Scientist: The target is a peptidase M1 leukotriene A4 hydrolase/aminopeptidase C-terminal domain-containing protein, with this sequence: MALDRELKRSRERKRRIDGDRQIEVRHRWCELVVKHKYAQAYGDVEHFLIHDQAMGVYLYGELMVQEDSRQQALARRCLSLVQNEMDQSARRVVEEMVL

The starting antibody Fv, with its heavy chain (HC) and light chain (LC) each numbered sequentially, is: VH: QVQLKESGPGLVAPSQSLSITCTVSGFSLTNYSVHWVRQPPGKGLEWLGIIWYGDSKRYDSALMSRLSISKDNSKSQVFLKMNSLQSTDTAMYYCASEGDDNPDLLEYWGQGTLVTVSA VL: DVLMTQTPLSLPVSLGDQASISCRSSQIVRTRRGKNLLEWYLQKPGQSPKLLIYKASKRASGVPDRFSGSGSGTDFTLKISGVEAEDLGVYYCFQNLVYPLTFGGGTQLEIK

Computed backbone of the complex, before any changes:
């Protein structure tokens, strides 16, 4: 009983750490895609903003700063899909940058 | 050279499902969005929906319960599916894509495919 | 949904005249950065629609300068100076800001 619970907690901690590293890797990739205007991978940016919303506020800022019409449209499209499910404080910050 | 071509069933019975394929060339679906638009005979244009780079989609509000848009990037194909067809779904169906300079425009259009819903 | 209202529904003109078509949106179709996401399309008889104007006033590639767009917010106008026979067809405005995206009802340009 006690050993089984400890093994379960250990596996849960490992999964959480691995998930956080994956989010950071995807975020770094999206930053490079945006910085270098690598349009072939804008679908990855779209997926990140929709599914990995915890870091999305920063990436929305990156999209808008470039002053590129395709990147600004990408930001607006993604926001339109997720704005009703976003954390309220994050939503207000992103809306001020994008809308 | 950008080209889009719709291929559909022509004649379909009421209550059946519609499937139309838009085959594209001259651009990649990984970074170009595609719209679907229809036009009932003698009537105006009706926007149906859009599919974006990462497969995210938006649909017309009235039709969204019956519409599905999907794509296969490797085959350069976009698919429109509509369930529970009625005679009012008789229309010319178009796909259209954005160009390089401006996002989300309907800059390039296919020739359209006529779908007739009749018993 | 944003309703796009075009007037007139039918516009008969003589060759060489100026034509003017109005489009009004039920909501503002301008971004916070000042861009009017309003487009004009021409559909000639038997053809697919063709983009004429985007961002309310910018001509698409290959569009003659006799076509001009103007307006902002909710009120937009397409003008055709010196109408030619090839301009015959139905003109549609289209708002590209608020989903679902919506067309106007169309204006049929007819040569008298």
């Amino acid at each position: 009983m006690a050993l089984d619970r400890e093994l379960k907690r250990s596996r849960e901690r490992k999964r959480r750490i691995d998930g956080d590293r994956q989010i950071e890797v995807r975020h770094r990739w999206c930053e490079l895609v945006v910085k270098h205007k690598y349009a072939q991978a804008y679908g990855d940016v779209e997926h990140f903003l929709i599914h990995d919303q915890a870091m999305g506020v920063y990436l929305y800022g990156e999209l808008m700063v470039q002053e590129d019409s395709r990147q600004q449209a990408l930001a607006r499209r993604c926001l339109s899909l997720v704005q009703n499910e976003m954390d309220q404080s994050a939503r207000r910050v992103v809306e001020e940058m994008v809308l | 050279q950008v080209q889009l071509k719709e291929s559909g069933p022509g004649l379909v019975a009421p209550s059946q499902s519609l499937s139309i394929t838009c085959t594209v060339s001259g651009f990649s679906l990984t970074n170009y969005s595609v719209h679907w638009v229809r036009q009932p005979p003698g009537k105006g244009l009706e926007w149906l929906g859009i599919i974006w780079y990462g497969d995210s989609k938006r649909y017309d509000s009235a039709l969204m319960s019956r519409l599905s848009i999907s794509k296969d990037n490797s085959k350069s194909q976009v698919f429109l599916k509509m369930n529970s067809l009625q005679s009012t779904d008789t229309a010319m169906y178009y796909c259209a894509s954005e160009g390089d300079d401006n996002p989300d425009l309907l800059e390039y259009w296919g020739q359209g495919t006529l779908v007739t819903v009749s018993a | 949904d944003v309703l796009m209202t075009q007037t007139p529904l039918s516009l008969p003109v003589s060759l060489g005249d100026q034509a003017s078509i109005s489009c009004r949106s039920s909501q503002i179709v301008r971004t916070r950065r000042g861009k009017n996401l309003l487009e004009w399309y021409l559909q000639k008889p038997g053809q697919s629609p063709k983009l004429l104007i985007y961002k309310a006033s910018k001509r698409a590639s290959g569009v003659p300068d006799r076509f001009s767009g103007s307006g902002s917010g909710t009120d937009f106008t397409l003008k055709i100076s010196g109408v030619e026979a090839e301009d015959l067809g139905v003109y549609y405005c289209f708002q590209n800001l608020v989903y679902p995206l919506t067309f106007g009802g169309g204006t049929q340009l007819e040569i008298k």

Colleague: All the structures and binding outcomes here are computed predictions, not measurements.

Scientist: HC Tyr32, in CDR-H1, only grazes the target's Arg70. What is the expected outcome of HC Tyr32Met?

Colleague: Binding is predicted to stay about the same. The methionine finds no steady contact, while HC Asn31 loses the target's Gln40 and LC Arg32 loses its salt bridge to the target's Glu96. The ring seems to contribute little in this design, and we stay with the starting sequence.

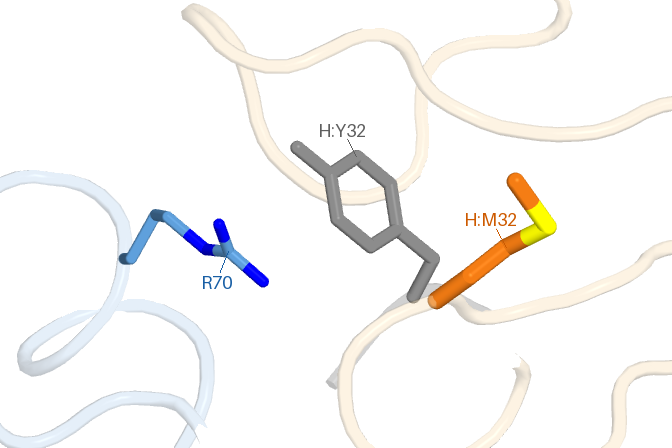
HC Tyr32Met beside the target's Arg70, with the old side chain in gray, the new one in orange and target residues in blue. The close-ups each come from a single predicted structure, whose polar contacts are dashed; a bond that most other predictions lack is treated as absent in the text.

Scientist: HC Asp55, in CDR-H2, brushes the target's Glu46. Would HC Asp55Asn disrupt binding?

Colleague: No, predicted binding looks undisturbed. Asparagine makes the same faint contact. Removing a negative charge near a glutamate might seem helpful, but this side chain is probably too loosely engaged to matter. The mutation isn't kept.

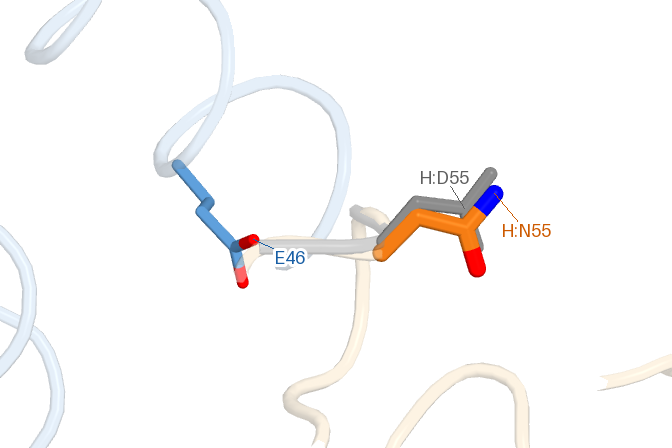
HC Asp55Asn beside the target's Glu46.

Scientist: In the same loop, HC Trp52 rests against the target's Arg77 and Leu81. Is HC Trp52Gln an improvement or a regression?

Colleague: A predicted improvement, and it becomes the best design so far. Glutamine still lies against Arg77, though it gives up Leu81. HC Tyr53 gains the target's Leu74 but loses a hydrogen bond to Arg70. HC Pro103 gains a backbone hydrogen bond to Arg77, and HC Asp104 moves its salt bridge from Arg77 to Arg76. A slimmer, polar side chain may let the loops settle better around these arginines.

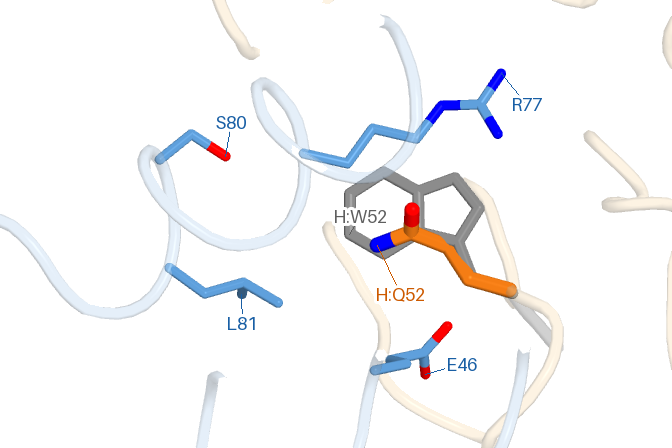
HC Trp52Gln with the target's Glu46, Arg77, Ser80 and Leu81.

Scientist: HC Asn31, in CDR-H1, touches the target's Ala39, and its backbone hydrogen-bonds to Arg70. Does the antibody bind better with HC Asn31Asp?

Colleague: No, it is predicted to bind far worse, with no reliable placement on the target, so we drop it. An acid near Arg70 looks attractive, and the earlier contacts don't explain the result. One possibility is that the carboxylate sheds water here without finding a well-placed partner.

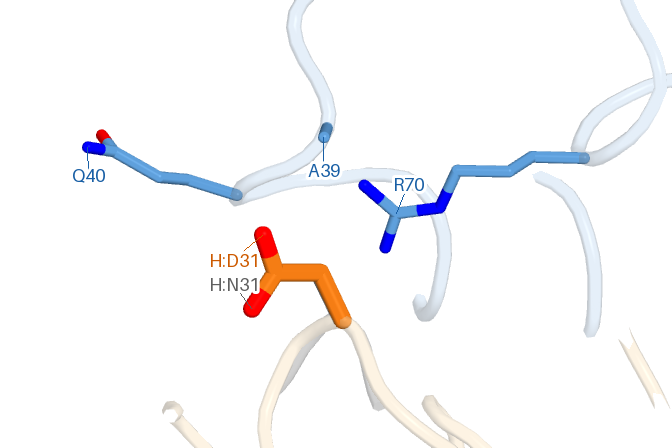
HC Asn31Asp with the target's Ala39, Gln40 and Arg70.

Scientist: LC Tyr99, in CDR-L3, lies against the target's Arg77. What should we expect from LC Tyr99Arg?

Colleague: Binding is expected to be much weaker. The prediction no longer settles on a convincing complex. The mutation would put a positive charge beside the target's Arg76 and Arg77, so repulsion is a likely cause. Tyrosine stays.

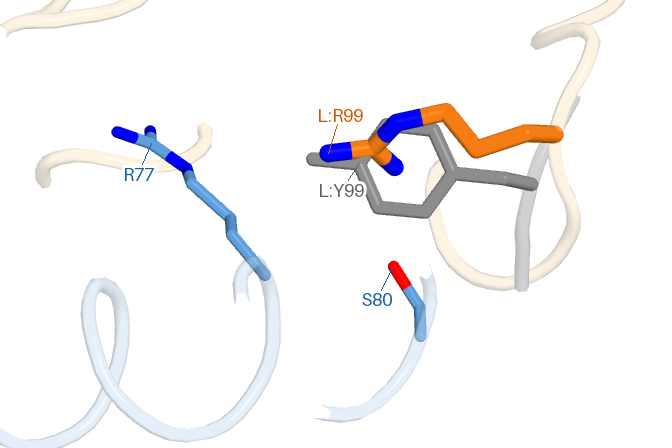
LC Tyr99Arg with the target's Arg77 and Ser80.

Scientist: HC Pro103, in CDR-H3, nestles against the target's Ser69, Arg70 and Ala73, with that backbone bond to Arg77. Would HC Pro103Asp disrupt binding?

Colleague: Yes, predicted binding is badly disrupted, and no trustworthy arrangement emerges. Proline restricts the backbone and offers a compact nonpolar surface to the target's helix. Aspartate does neither, which may outweigh any attraction to the arginines. We keep proline.

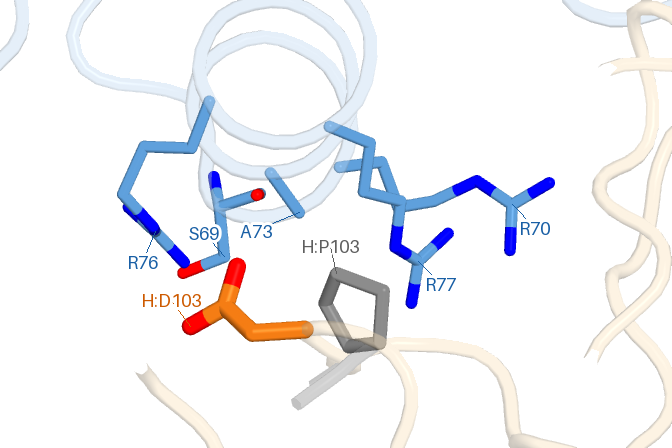
HC Pro103Asp, laid onto the earlier design's pose, with the target's Ser69, Arg70, Ala73, Arg76 and Arg77.

Scientist: Back to LC Tyr99 and its contact with the target's Arg77. Is LC Tyr99Thr a step forward or back from the best design so far?

Colleague: A step back in the prediction, so it isn't kept. Threonine makes no lasting contact. HC Asp104 regains its salt bridge to Arg77 and LC Leu37 meets the target's Arg76, but that doesn't compensate. Together with the arginine mutant, this suggests the position needs an uncharged side chain long enough to reach the helix.

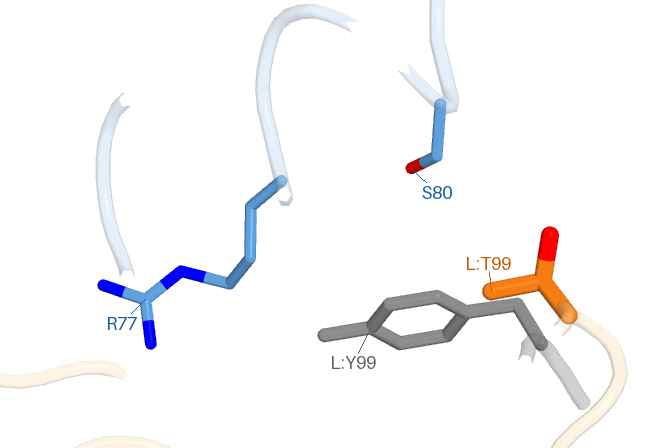
LC Tyr99Thr with the target's Arg77 and Ser80.

Scientist: HC Asp104, in CDR-H3, forms a salt bridge with the target's Arg76. Is binding better with HC Asp104Gln?

Colleague: No, the predicted binding is far worse, and the antibody has no dependable docking position. Glutamine can hydrogen-bond but cannot balance a positive charge. With Arg76 and Arg77 side by side on the target, the negative charge is probably what matters. Aspartate stays.

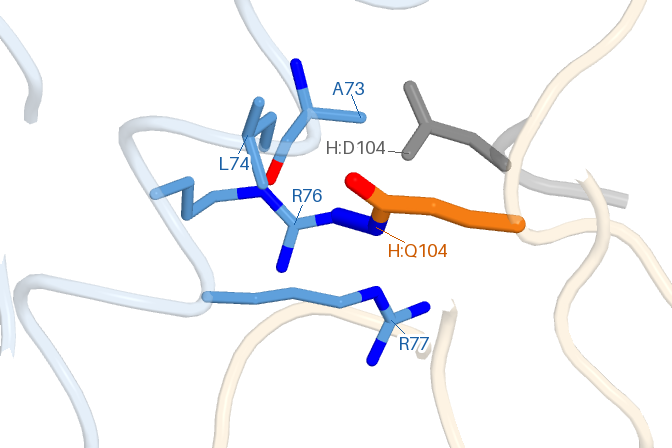
HC Asp104Gln with the target's Ala73, Leu74, Arg76 and Arg77.

Scientist: HC Ser33, in CDR-H1, is just within reach of the target's Arg77. What is the expected outcome of HC Ser33Val?

Colleague: Binding is predicted to improve, and this mutant is now the best design so far. Valine itself hardly meets Arg77 either. However, HC Gln52 now hydrogen-bonds to that arginine, and HC Tyr32 and Tyr53 both press against the target's Arg70. Some contacts go, including the HC Asn31 backbone bond to Arg70 and a salt bridge from HC Glu98 to Arg77. I infer an indirect benefit, with the branched side chain bracing its neighbors.

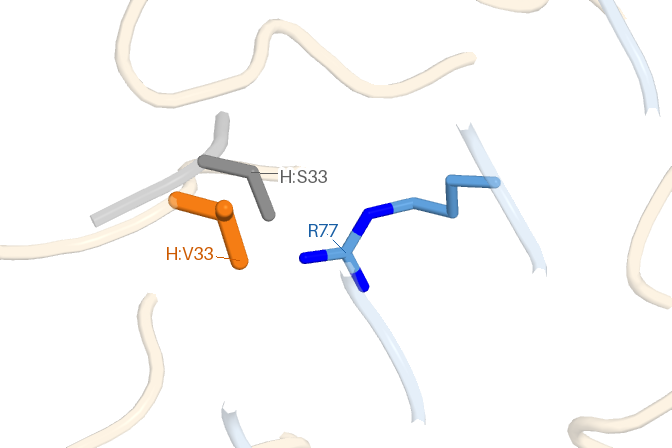
HC Ser33Val beside the target's Arg77.

Scientist: In this design HC Asn31 leans on the target's Gln40. Would HC Asn31Ser harm binding?

Colleague: No, modelled binding is about the same, so asparagine remains. Serine touches the target's Ala39 instead and restores the backbone bond to Arg70. Both neutral, polar residues suit this spot, which hints that aspartate's trouble is its charge, although that mutant lacks HC Val33.

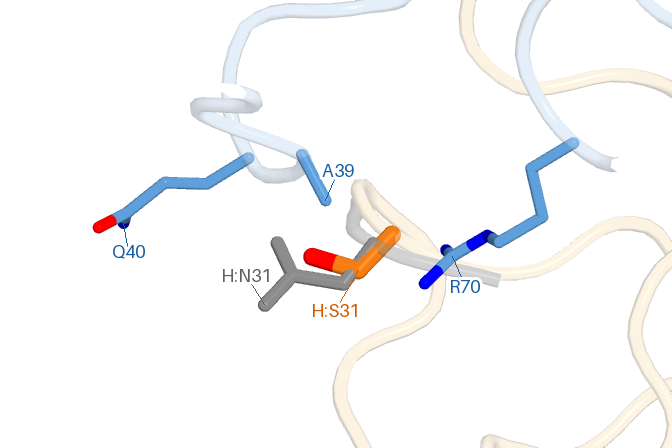
HC Asn31Ser with the target's Ala39, Gln40 and Arg70.

Scientist: In CDR-L3, LC Leu97 skims the target's Arg76, and LC Tyr99 still lies against Arg77. Are LC Leu97Phe and LC Tyr99Leu together an improvement or a regression?

Colleague: A predicted improvement, and both are carried forward. LC Phe97 packs against the target's Arg76 and Leu99, and its backbone hydrogen-bonds to Arg76. LC Leu99 covers the target's Arg77, Ser80 and Leu81. The backbone of LC Asn96 also bonds to Arg76, while HC Arg58 loses a hydrogen bond to Ser80.

An aromatic ring can lie along an arginine, and leucine offers nonpolar reach that threonine lacks, without arginine's charge. The loop probably fits the helix more fully, but neither mutation can be credited alone.

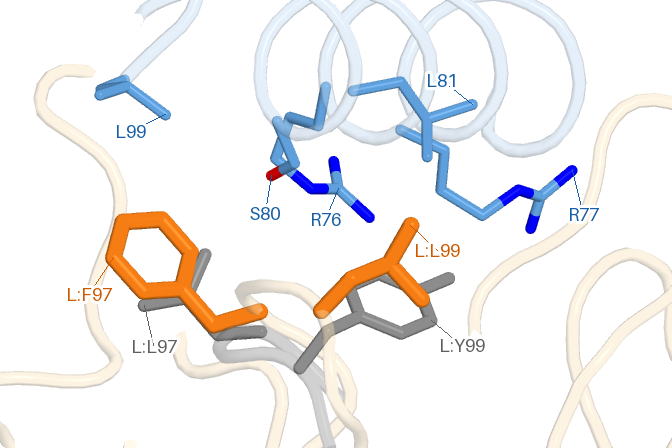
LC Leu97Phe and LC Tyr99Leu with the target's Arg76, Arg77, Ser80, Leu81 and Leu99.

Scientist: HC Ile50, in CDR-H2, touches the target's Arg77, and LC Lys35, in CDR-L1, forms a salt bridge with its Glu67. Does the antibody bind better with HC Ile50Val plus LC Lys35Arg?

Colleague: No, it is predicted to bind worse, and neither is kept. The new arginine preserves the salt bridge, but the shorter valine loses steady contact with Arg77. HC Gly54 also loses its backbone bond to the target's His47. Thinner packing around Arg77 is a plausible cause, though the two effects can't be separated.

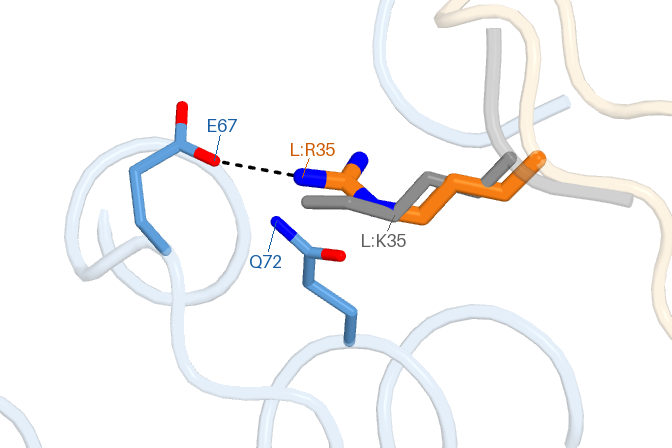
LC Lys35Arg with the target's Glu67 and Gln72.

Scientist: In CDR-L1, LC Arg33 contacts the target's Met64 and forms a salt bridge with Glu67, while LC Leu37 rests on Arg76. What do you expect from LC Arg33Asn with LC Leu37Val?

Colleague: Little change in predicted binding, so the best design so far stands. Valine keeps the Arg76 contact, whereas asparagine leaves Met64 and scarcely reaches Glu67. The lost salt bridge may be dispensable because LC Lys35 pairs with the same glutamate.

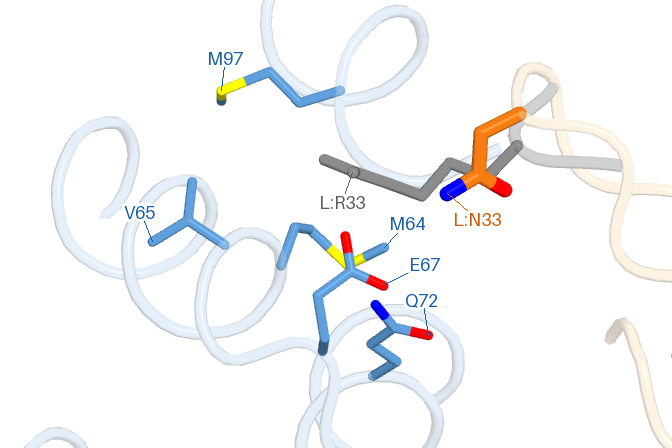
LC Arg33Asn with the target's Met64, Val65, Glu67, Gln72 and Met97.

Scientist: HC Asp55 now hydrogen-bonds through its backbone to the target's Glu46. Would HC Asp55Gly disrupt binding?

Colleague: No, binding looks undisturbed in the model. Glycine makes the same backbone bond. As with the asparagine mutant, the side chain seems to matter little. With nothing gained, aspartate stays.

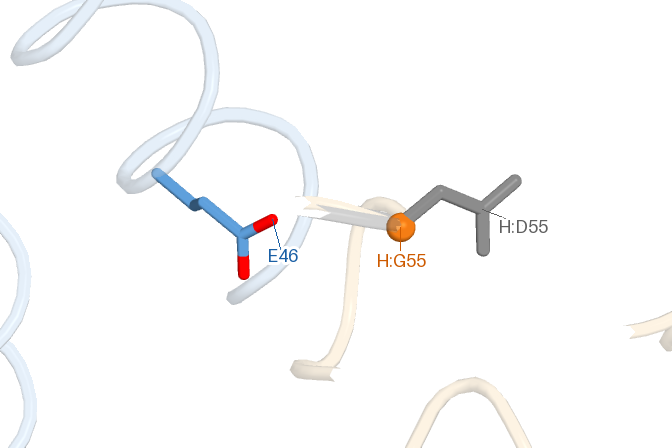
HC Asp55Gly beside the target's Glu46.

Scientist: HC Arg58, also in CDR-H2, has only a glancing contact with the target's Leu81. Is HC Arg58Gly an improvement or a regression?

Colleague: Neither; it is predicted to perform on par and isn't adopted. Glycine stays at the fringe of Leu81. LC Asn96 gains a hydrogen bond to the target's Arg77, and HC Gly54 loses its bond to His47. Having already lost its bond to Ser80, HC Arg58 probably has little left to contribute.

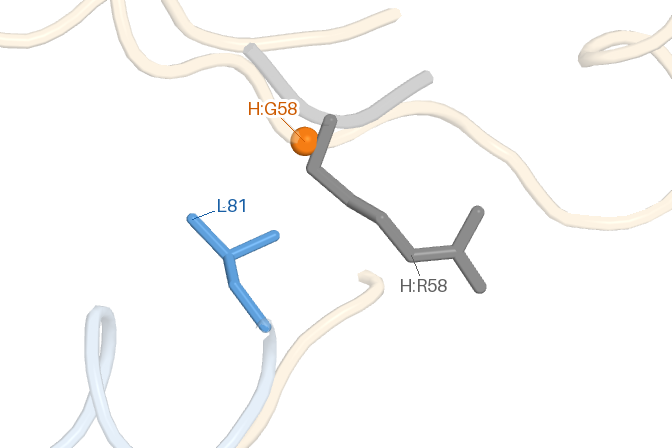
HC Arg58Gly beside the target's Leu81.

Scientist: Which design comes out best overall?

Colleague: The one carrying HC Ser33Val, HC Trp52Gln, LC Leu97Phe and LC Tyr99Leu. Its predicted binding is far better than the starting design's, and its interface is modelled with confidence. The sequence is: VH: QVQLKESGPGLVAPSQSLSITCTVSGFSLTNYVVHWVRQPPGKGLEWLGIIQYGDSKRYDSALMSRLSISKDNSKSQVFLKMNSLQSTDTAMYYCASEGDDNPDLLEYWGQGTLVTVSA VL: DVLMTQTPLSLPVSLGDQASISCRSSQIVRTRRGKNLLEWYLQKPGQSPKLLIYKASKRASGVPDRFSGSGSGTDFTLKISGVEAEDLGVYYCFQNFVLPLTFGGGTQLEIK

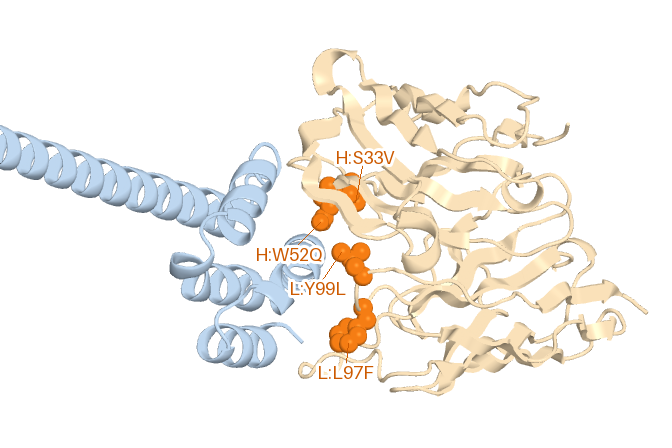
The whole final complex, with the target in pale blue, the antibody in pale orange and the side chains that differ from the start as orange spheres.

Scientist: So what does this target want from a binder?

Colleague: The predictions favor a close fit around its Arg70, Arg76 and Arg77. That means acids at HC 104, pairing with Arg76 and Arg77, and at HC 98, pairing with Arg70. Around them go uncharged side chains: proline at HC 103, glutamine rather than tryptophan at HC 52, valine at HC 33 for apparent support, and probably isoleucine at HC 50. Phenylalanine at LC 97 and leucine at LC 99 are favored as a pair.

To either side, HC 53 to 56 hold the target's Glu46, largely through backbone bonds, and basic CDR-L1 residues meet its Glu67 and Glu96. HC 55 and 58 look tolerant of change, as do LC 33 and 37 in the one pairing tried.

The predictions argue against neutralizing HC Asp104, or putting a positive or short side chain at LC 99. They also disfavor aspartate at HC 31 and 103, so a nearby target arginine is not reason enough to add an acid.